Biochemist: The target is a glutaredoxin domain-containing protein from a Dehalococcoidia bacterium: MPESVILYTVPHCGTCDRARAGLTDEGIDFEERNIMTRRDWFNEAAGYSISVPVILRGQKVQIGWGRSMGCLFQ

The starting nanobody, numbered sequentially along its chain, is: EVQLVESGGGQVETGGSLRLSCQASGSISSFNAIAWFRQRPGKEREFVATITKNYGRITYGSSVKGRFTISRDNAKSTVYLQMNSLKPEDTAVYYCYAITPTSQSWGQGTQVTVSS

Folding the sequences together gives this model.
Amino acid sequence: MPESVILYTVPHCGTCDRARAGLTDEGIDFEERNIMTRRDWFNEAAGYSISVPVILRGQKVQIGWGRSMGCLFQ
Amino acid sequence: EVQLVESGGGQVETGGSLRLSCQASGSISSFNAIAWFRQRPGKEREFVATITKNYGRITYGSSVKGRFTISRDNAKSTVYLQMNSLKPEDTAVYYCYAITPTSQSWGQGTQVTVSS
């Protein structure tokens, strides 16, 4: 079954770049949400973590990528 | 606008313990995240610990993990930072930070001084 995938990011975050590349390499369609551009996306991501990337895969939540939590909000 | 008031700072010897409190002006059950940051002398403000709305997810900075514990009491609208095994490098102004659905707020800070 296809799942909706949402990737929350900030600019200039290496871990976010790796997450984007990883999802793309696996052929996963995803919606990227830059949390610095919309307050509602900021609030969504902040409910799960104070860092990005945050990846939602249906009901599953992934914080970070690989061994890294990623980049803190500010 | 949410107001945050830190308390519990002071002077303590190396190896000692302190508990910081952050009291919010409104219900914290609706906040997206509440965190502690600190600013050591001559350094930028750095992350210490956070607790988020979903799962009550808790994360610590690497320099404090295992020594500090964040917790919250929704009935008292208060978030705590229990600091054990304190070191001189923990000397800093500690700030409470909250993200609500409509705003972000910082407290004014509380000084912690750890003497050798």

Structural biologist: All the structures and binding effects discussed here are predictions, not measurements.

Biochemist: What does N32P do in the binder's CDR1?

Structural biologist: It is predicted to be tolerated, with no real gain. The starting design has no reliable docked position, whereas the mutant's proline rests against target helix residues N43 and A46. The starting sequence remains the working design.

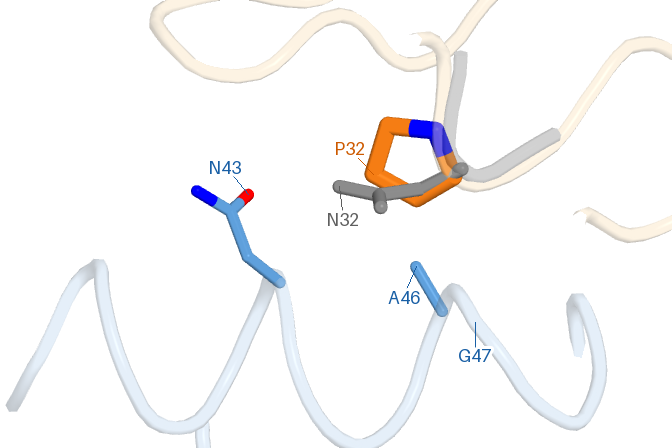
N32P near target N43, A46 and G47, with the old side chain gray, the new one orange and target residues blue. Throughout, dashed lines are the polar contacts of just the one model drawn; a bond that most other predictions lack is treated as absent in the text.

Biochemist: And Y55H/R57Q in CDR2?

Structural biologist: The predicted effect is neutral, so neither mutation is kept. The pair shrinks an aromatic ring and removes a positive charge, but the binder's placement stays uncertain.

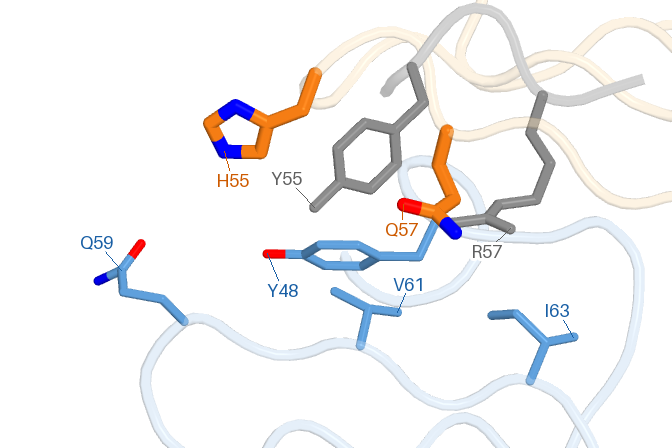
Y55H/R57Q with target Y48, Q59, V61 and I63.

Biochemist: What about Q104Y in CDR3?

Structural biologist: It performs about like the working design in silico and is set aside. Neither the amide nor the aromatic ring yields a trustworthy complex.

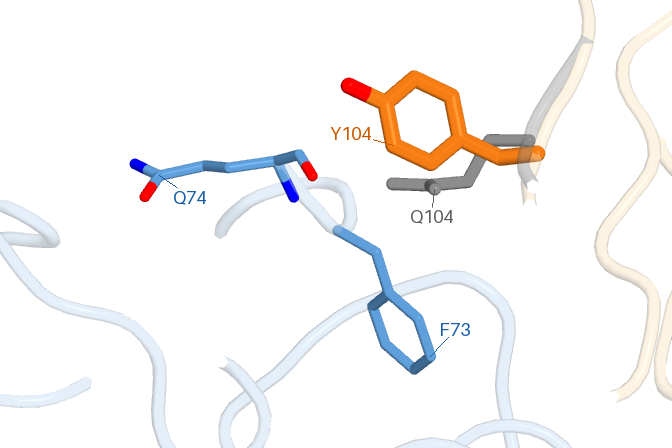
Q104Y with target F73 and Q74, the old binder overlaid on the new pose.

Biochemist: Next door, what does S103I do?

Structural biologist: It is predicted to be tolerated, without benefit, and is not adopted. The isoleucine finds no consistent partner on the target, so its extra hydrophobic surface seems to go unused.

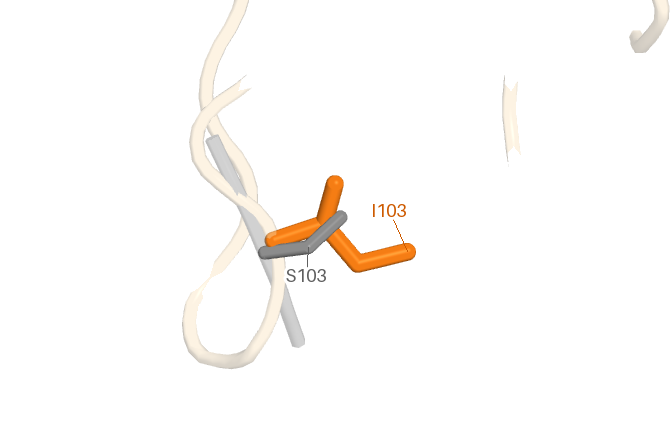
S103I, the old binder overlaid on the new pose, with no target residue near enough to draw.

Biochemist: How does P101N/S103Y fare in the same loop?

Structural biologist: The predicted effect is negative, and both are dropped. Losing proline could loosen CDR3, but neither design docks reliably, and the two mutations cannot be separated.

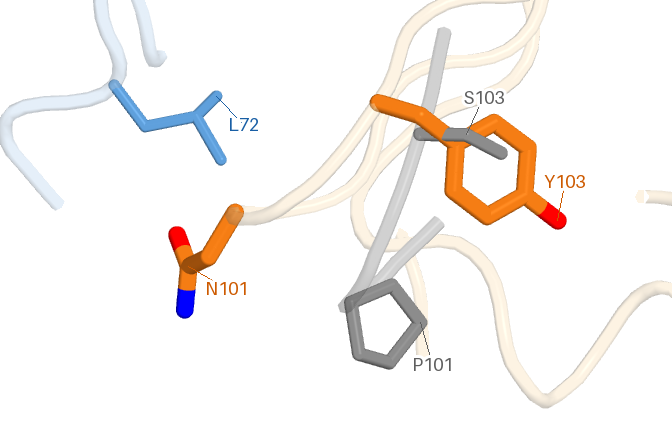
P101N/S103Y with target L72, the old binder overlaid on the new pose.

Biochemist: What about I99L, also in CDR3?

Structural biologist: Predicted binding is essentially unchanged, so I99 stays. Moving the side chain's branch point leaves the docking unresolved.

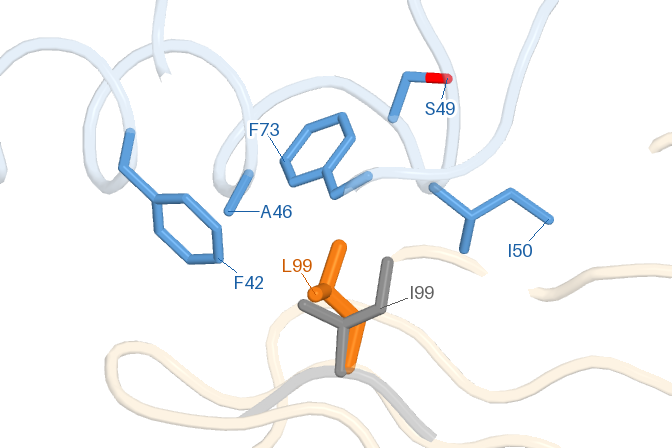
I99L with target F42, A46, S49, I50 and F73, the old binder overlaid on the new pose.

Biochemist: What happens with Q104E?

Structural biologist: It is predicted to strengthen binding. The complex now has a defined arrangement, with the glutamate forming a salt bridge to target R39 and lying against target F42. Glutamine is similar in size but neutral, as is the tyrosine tried earlier, so the negative charge probably makes the difference. E104 enters the working design.

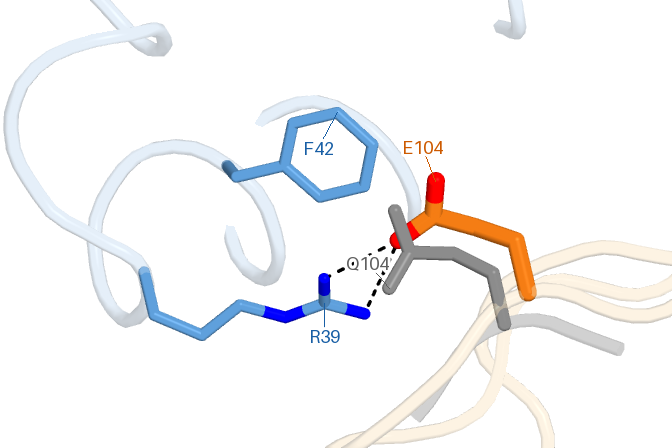
Q104E with target R39 and F42.

Biochemist: On that background, what does P101K do?

Structural biologist: It underperforms in silico and is discarded. The backbone of binder P101 hydrogen-bonds to target N43, and with lysine the docking becomes uncertain. Proline's rigid ring may hold the loop in shape for that bond.

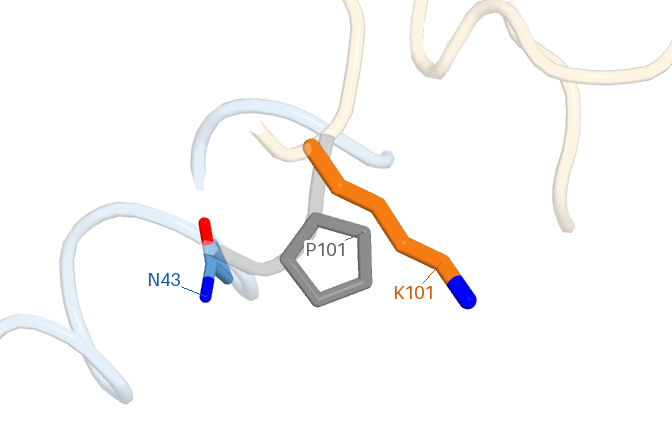
P101K with target N43.

Biochemist: And P101R?

Structural biologist: It is predicted to be severely damaging, so P101 stays. Again the arrangement with the bond to target N43 gives way to no dependable complex. That fits a need for rigidity, and a positive charge near target R39 may add to the cost.

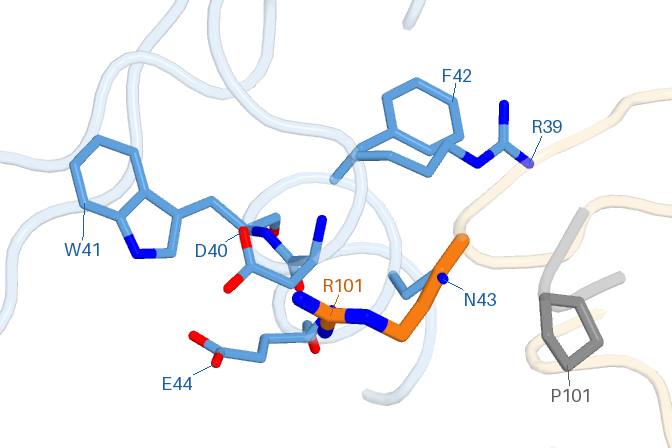
P101R overlaid on the earlier design's pose, with target R39, F42, N43 and their neighbors.

Biochemist: What about N32L/R57I, spanning CDR1 and CDR2?

Structural biologist: This mutant outperforms the working design in silico. Binder N32 touches target N43 and A46 and hydrogen-bonds to N43; leucine keeps the contacts without the bond. At binder position 57, arginine lies against target I63, while isoleucine meets Y48 and V61 instead. Binder N54 also loses its hydrogen bond to the backbone of target G47. Better nonpolar packing plausibly outweighs the lost bonds, though neither mutation can be credited alone. Both are carried forward.

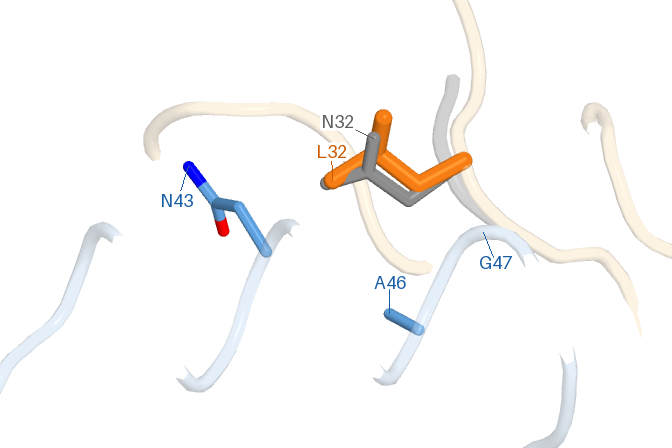
N32L with target N43, A46 and G47.

Biochemist: What does L32F then do?

Structural biologist: It is predicted to weaken binding sharply, and leucine stays. L32 fits against target N43 and A46, whereas the phenylalanine mutant has no credible placement. Asparagine, proline and leucine all sit against this helix, so the larger ring probably lacks room.

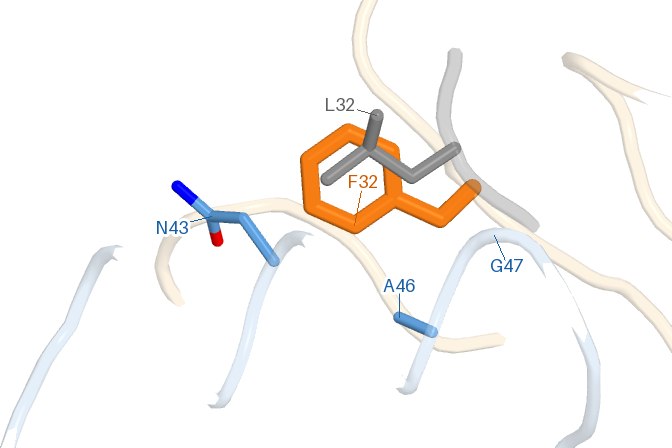
L32F with target N43, A46 and G47.

Biochemist: And the combination L32F/I57L?

Structural biologist: The predicted effect is strongly negative, and the pair is dropped. With the docking uncertain, neither L32's helix contacts nor those of I57 with target Y48 and V61 have a clear replacement. L32F alone could account for this, so I57L cannot be judged.

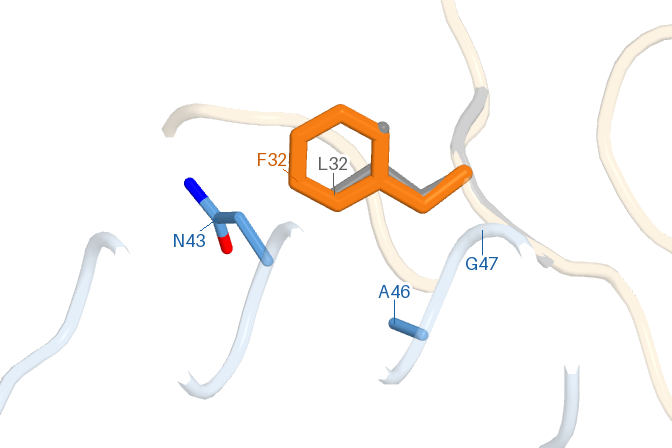
L32F overlaid on the earlier design's pose, with target N43, A46 and G47.

Biochemist: Back in CDR3, how does Y97K/I99V do?

Structural biologist: It underperforms badly in silico and is not kept. Binder Y97 lies against target Q74 and hydrogen-bonds to it, while I99 nestles among target F42, A46 and F73. The mutant has no settled position. Removing the ring and shortening the hydrophobic side chain could each contribute.

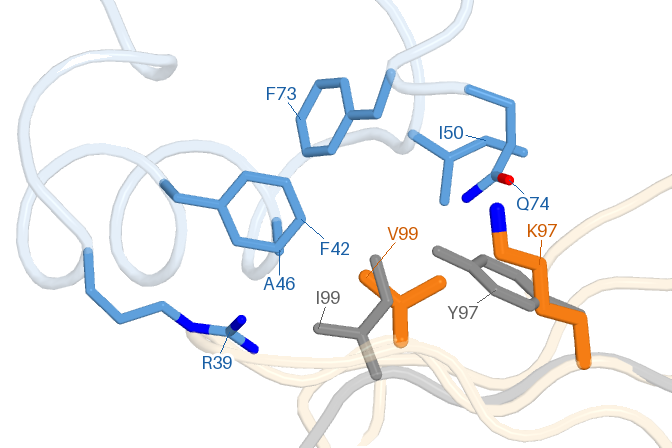
Y97K/I99V overlaid on the earlier design's pose, with target R39, F42, A46, I50, F73 and Q74.

Biochemist: What about Y97R alone?

Structural biologist: It is predicted to be highly damaging and is rejected. Tyrosine's contact with target Q74 gives way to an unreliable complex. Arginine can donate hydrogen bonds, but a flexible, charged chain seems a poor substitute for the ring.

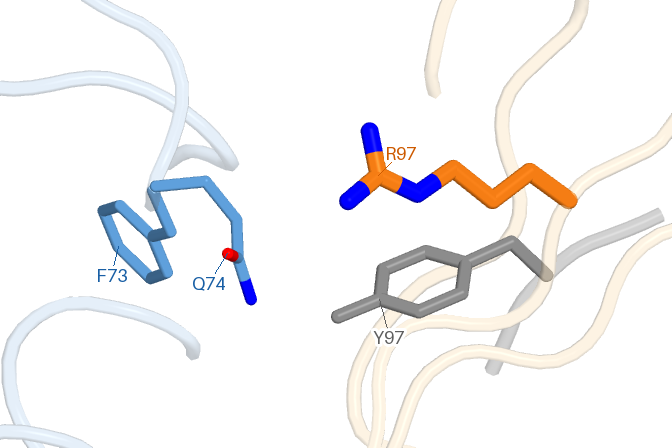
Y97R with target F73 and Q74.

Biochemist: And Y97N?

Structural biologist: Predicted binding weakens greatly, so Y97 remains. The arrangement against target Q74 is again lost. Asparagine is neutral, so charge alone is unlikely to explain these losses; the missing ring is the common factor.

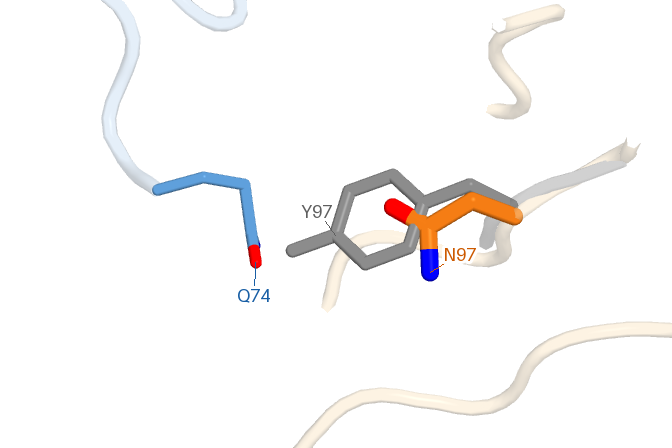
Y97N overlaid on the earlier design's pose, with target Q74.

Biochemist: What does A33L do in CDR1?

Structural biologist: It is predicted to be highly advantageous. Alanine only grazes target A46 and I50, while leucine sits firmly against both, probably filling a hydrophobic gap. Other contacts shift too: binder F37 now reaches target Q74, Y55 reaches V61 and Y97 reaches I50, although binder I99 loses target F73. L33 joins the working design.

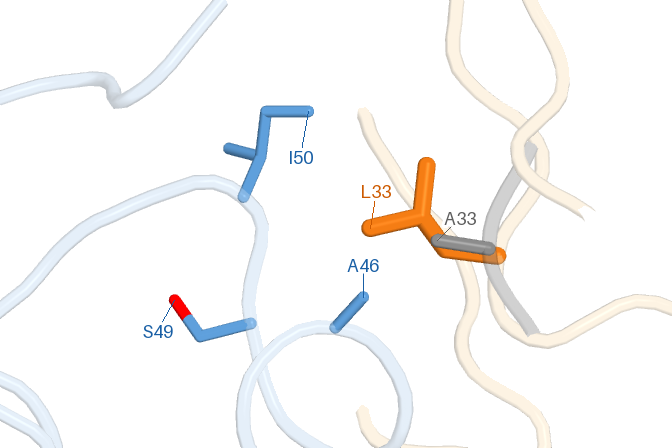
A33L with target A46, S49 and I50.

Biochemist: With L33 in place, what about Y97F?

Structural biologist: It is predicted to be tolerated, with no clear gain, so tyrosine stays. Phenylalanine keeps the contacts with target I50 and Q74 but lacks the hydroxyl that bonds to Q74. On this background, the ring appears to matter more than the hydrogen bond.

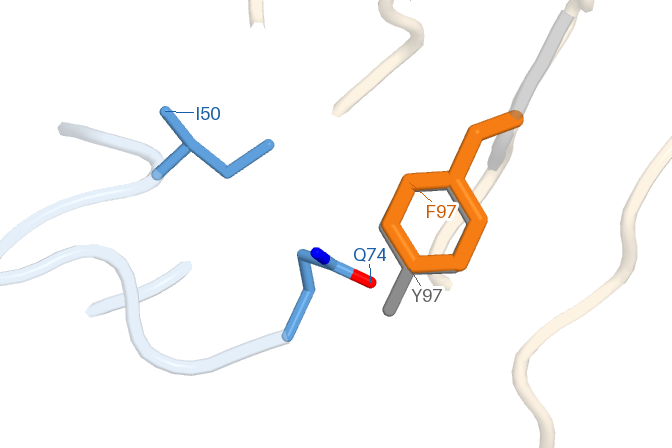
Y97F with target I50 and Q74.

Biochemist: Which design is best overall?

Structural biologist: The N32L/A33L/R57I/Q104E mutant, which far outperforms the start in silico and has a confidently modelled interface: EVQLVESGGGQVETGGSLRLSCQASGSISSFLLIAWFRQRPGKEREFVATITKNYGIITYGSSVKGRFTISRDNAKSTVYLQMNSLKPEDTAVYYCYAITPTSESWGQGTQVTVSS

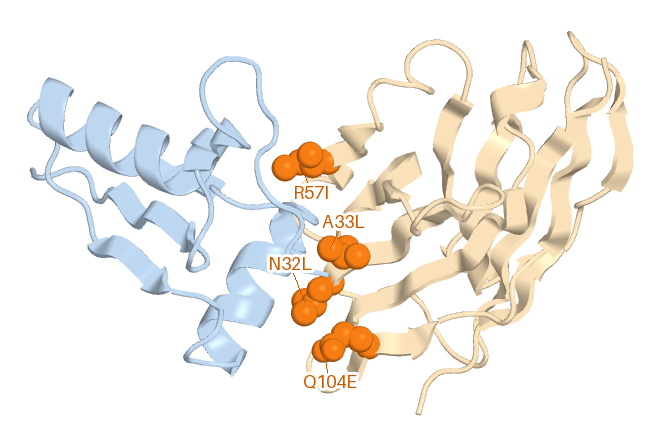
The final complex, with the target pale blue, the binder pale orange and side chains that differ from the start as orange spheres.

Biochemist: So what does this target want from a binder?

Structural biologist: The predictions favor a largely hydrophobic face over target F42, A46, Y48 and I50, with a negative charge opposite R39. On the binder, that means leucine at 33 against target A46 and I50, an aromatic ring at 97 against I50 and Q74, and glutamate at 104 for the salt bridge. Leucine at 32 and isoleucine at 57, against target N43 and Y48 respectively, are favored as a pair. Proline suits 101, whose backbone bonds to target N43, and I99 covers target F42 and A46.

Binder T52 and N54 hydrogen-bond to the backbone of target G47 in the final model, and framework residues F37, F47 and W106 extend the contact over target I50, M69, L72 and Q74, though none of these binder positions is varied here. The predictions argue against phenylalanine at binder position 32, lysine or arginine at 101, and trading the ring at 97 for a charged or small polar side chain.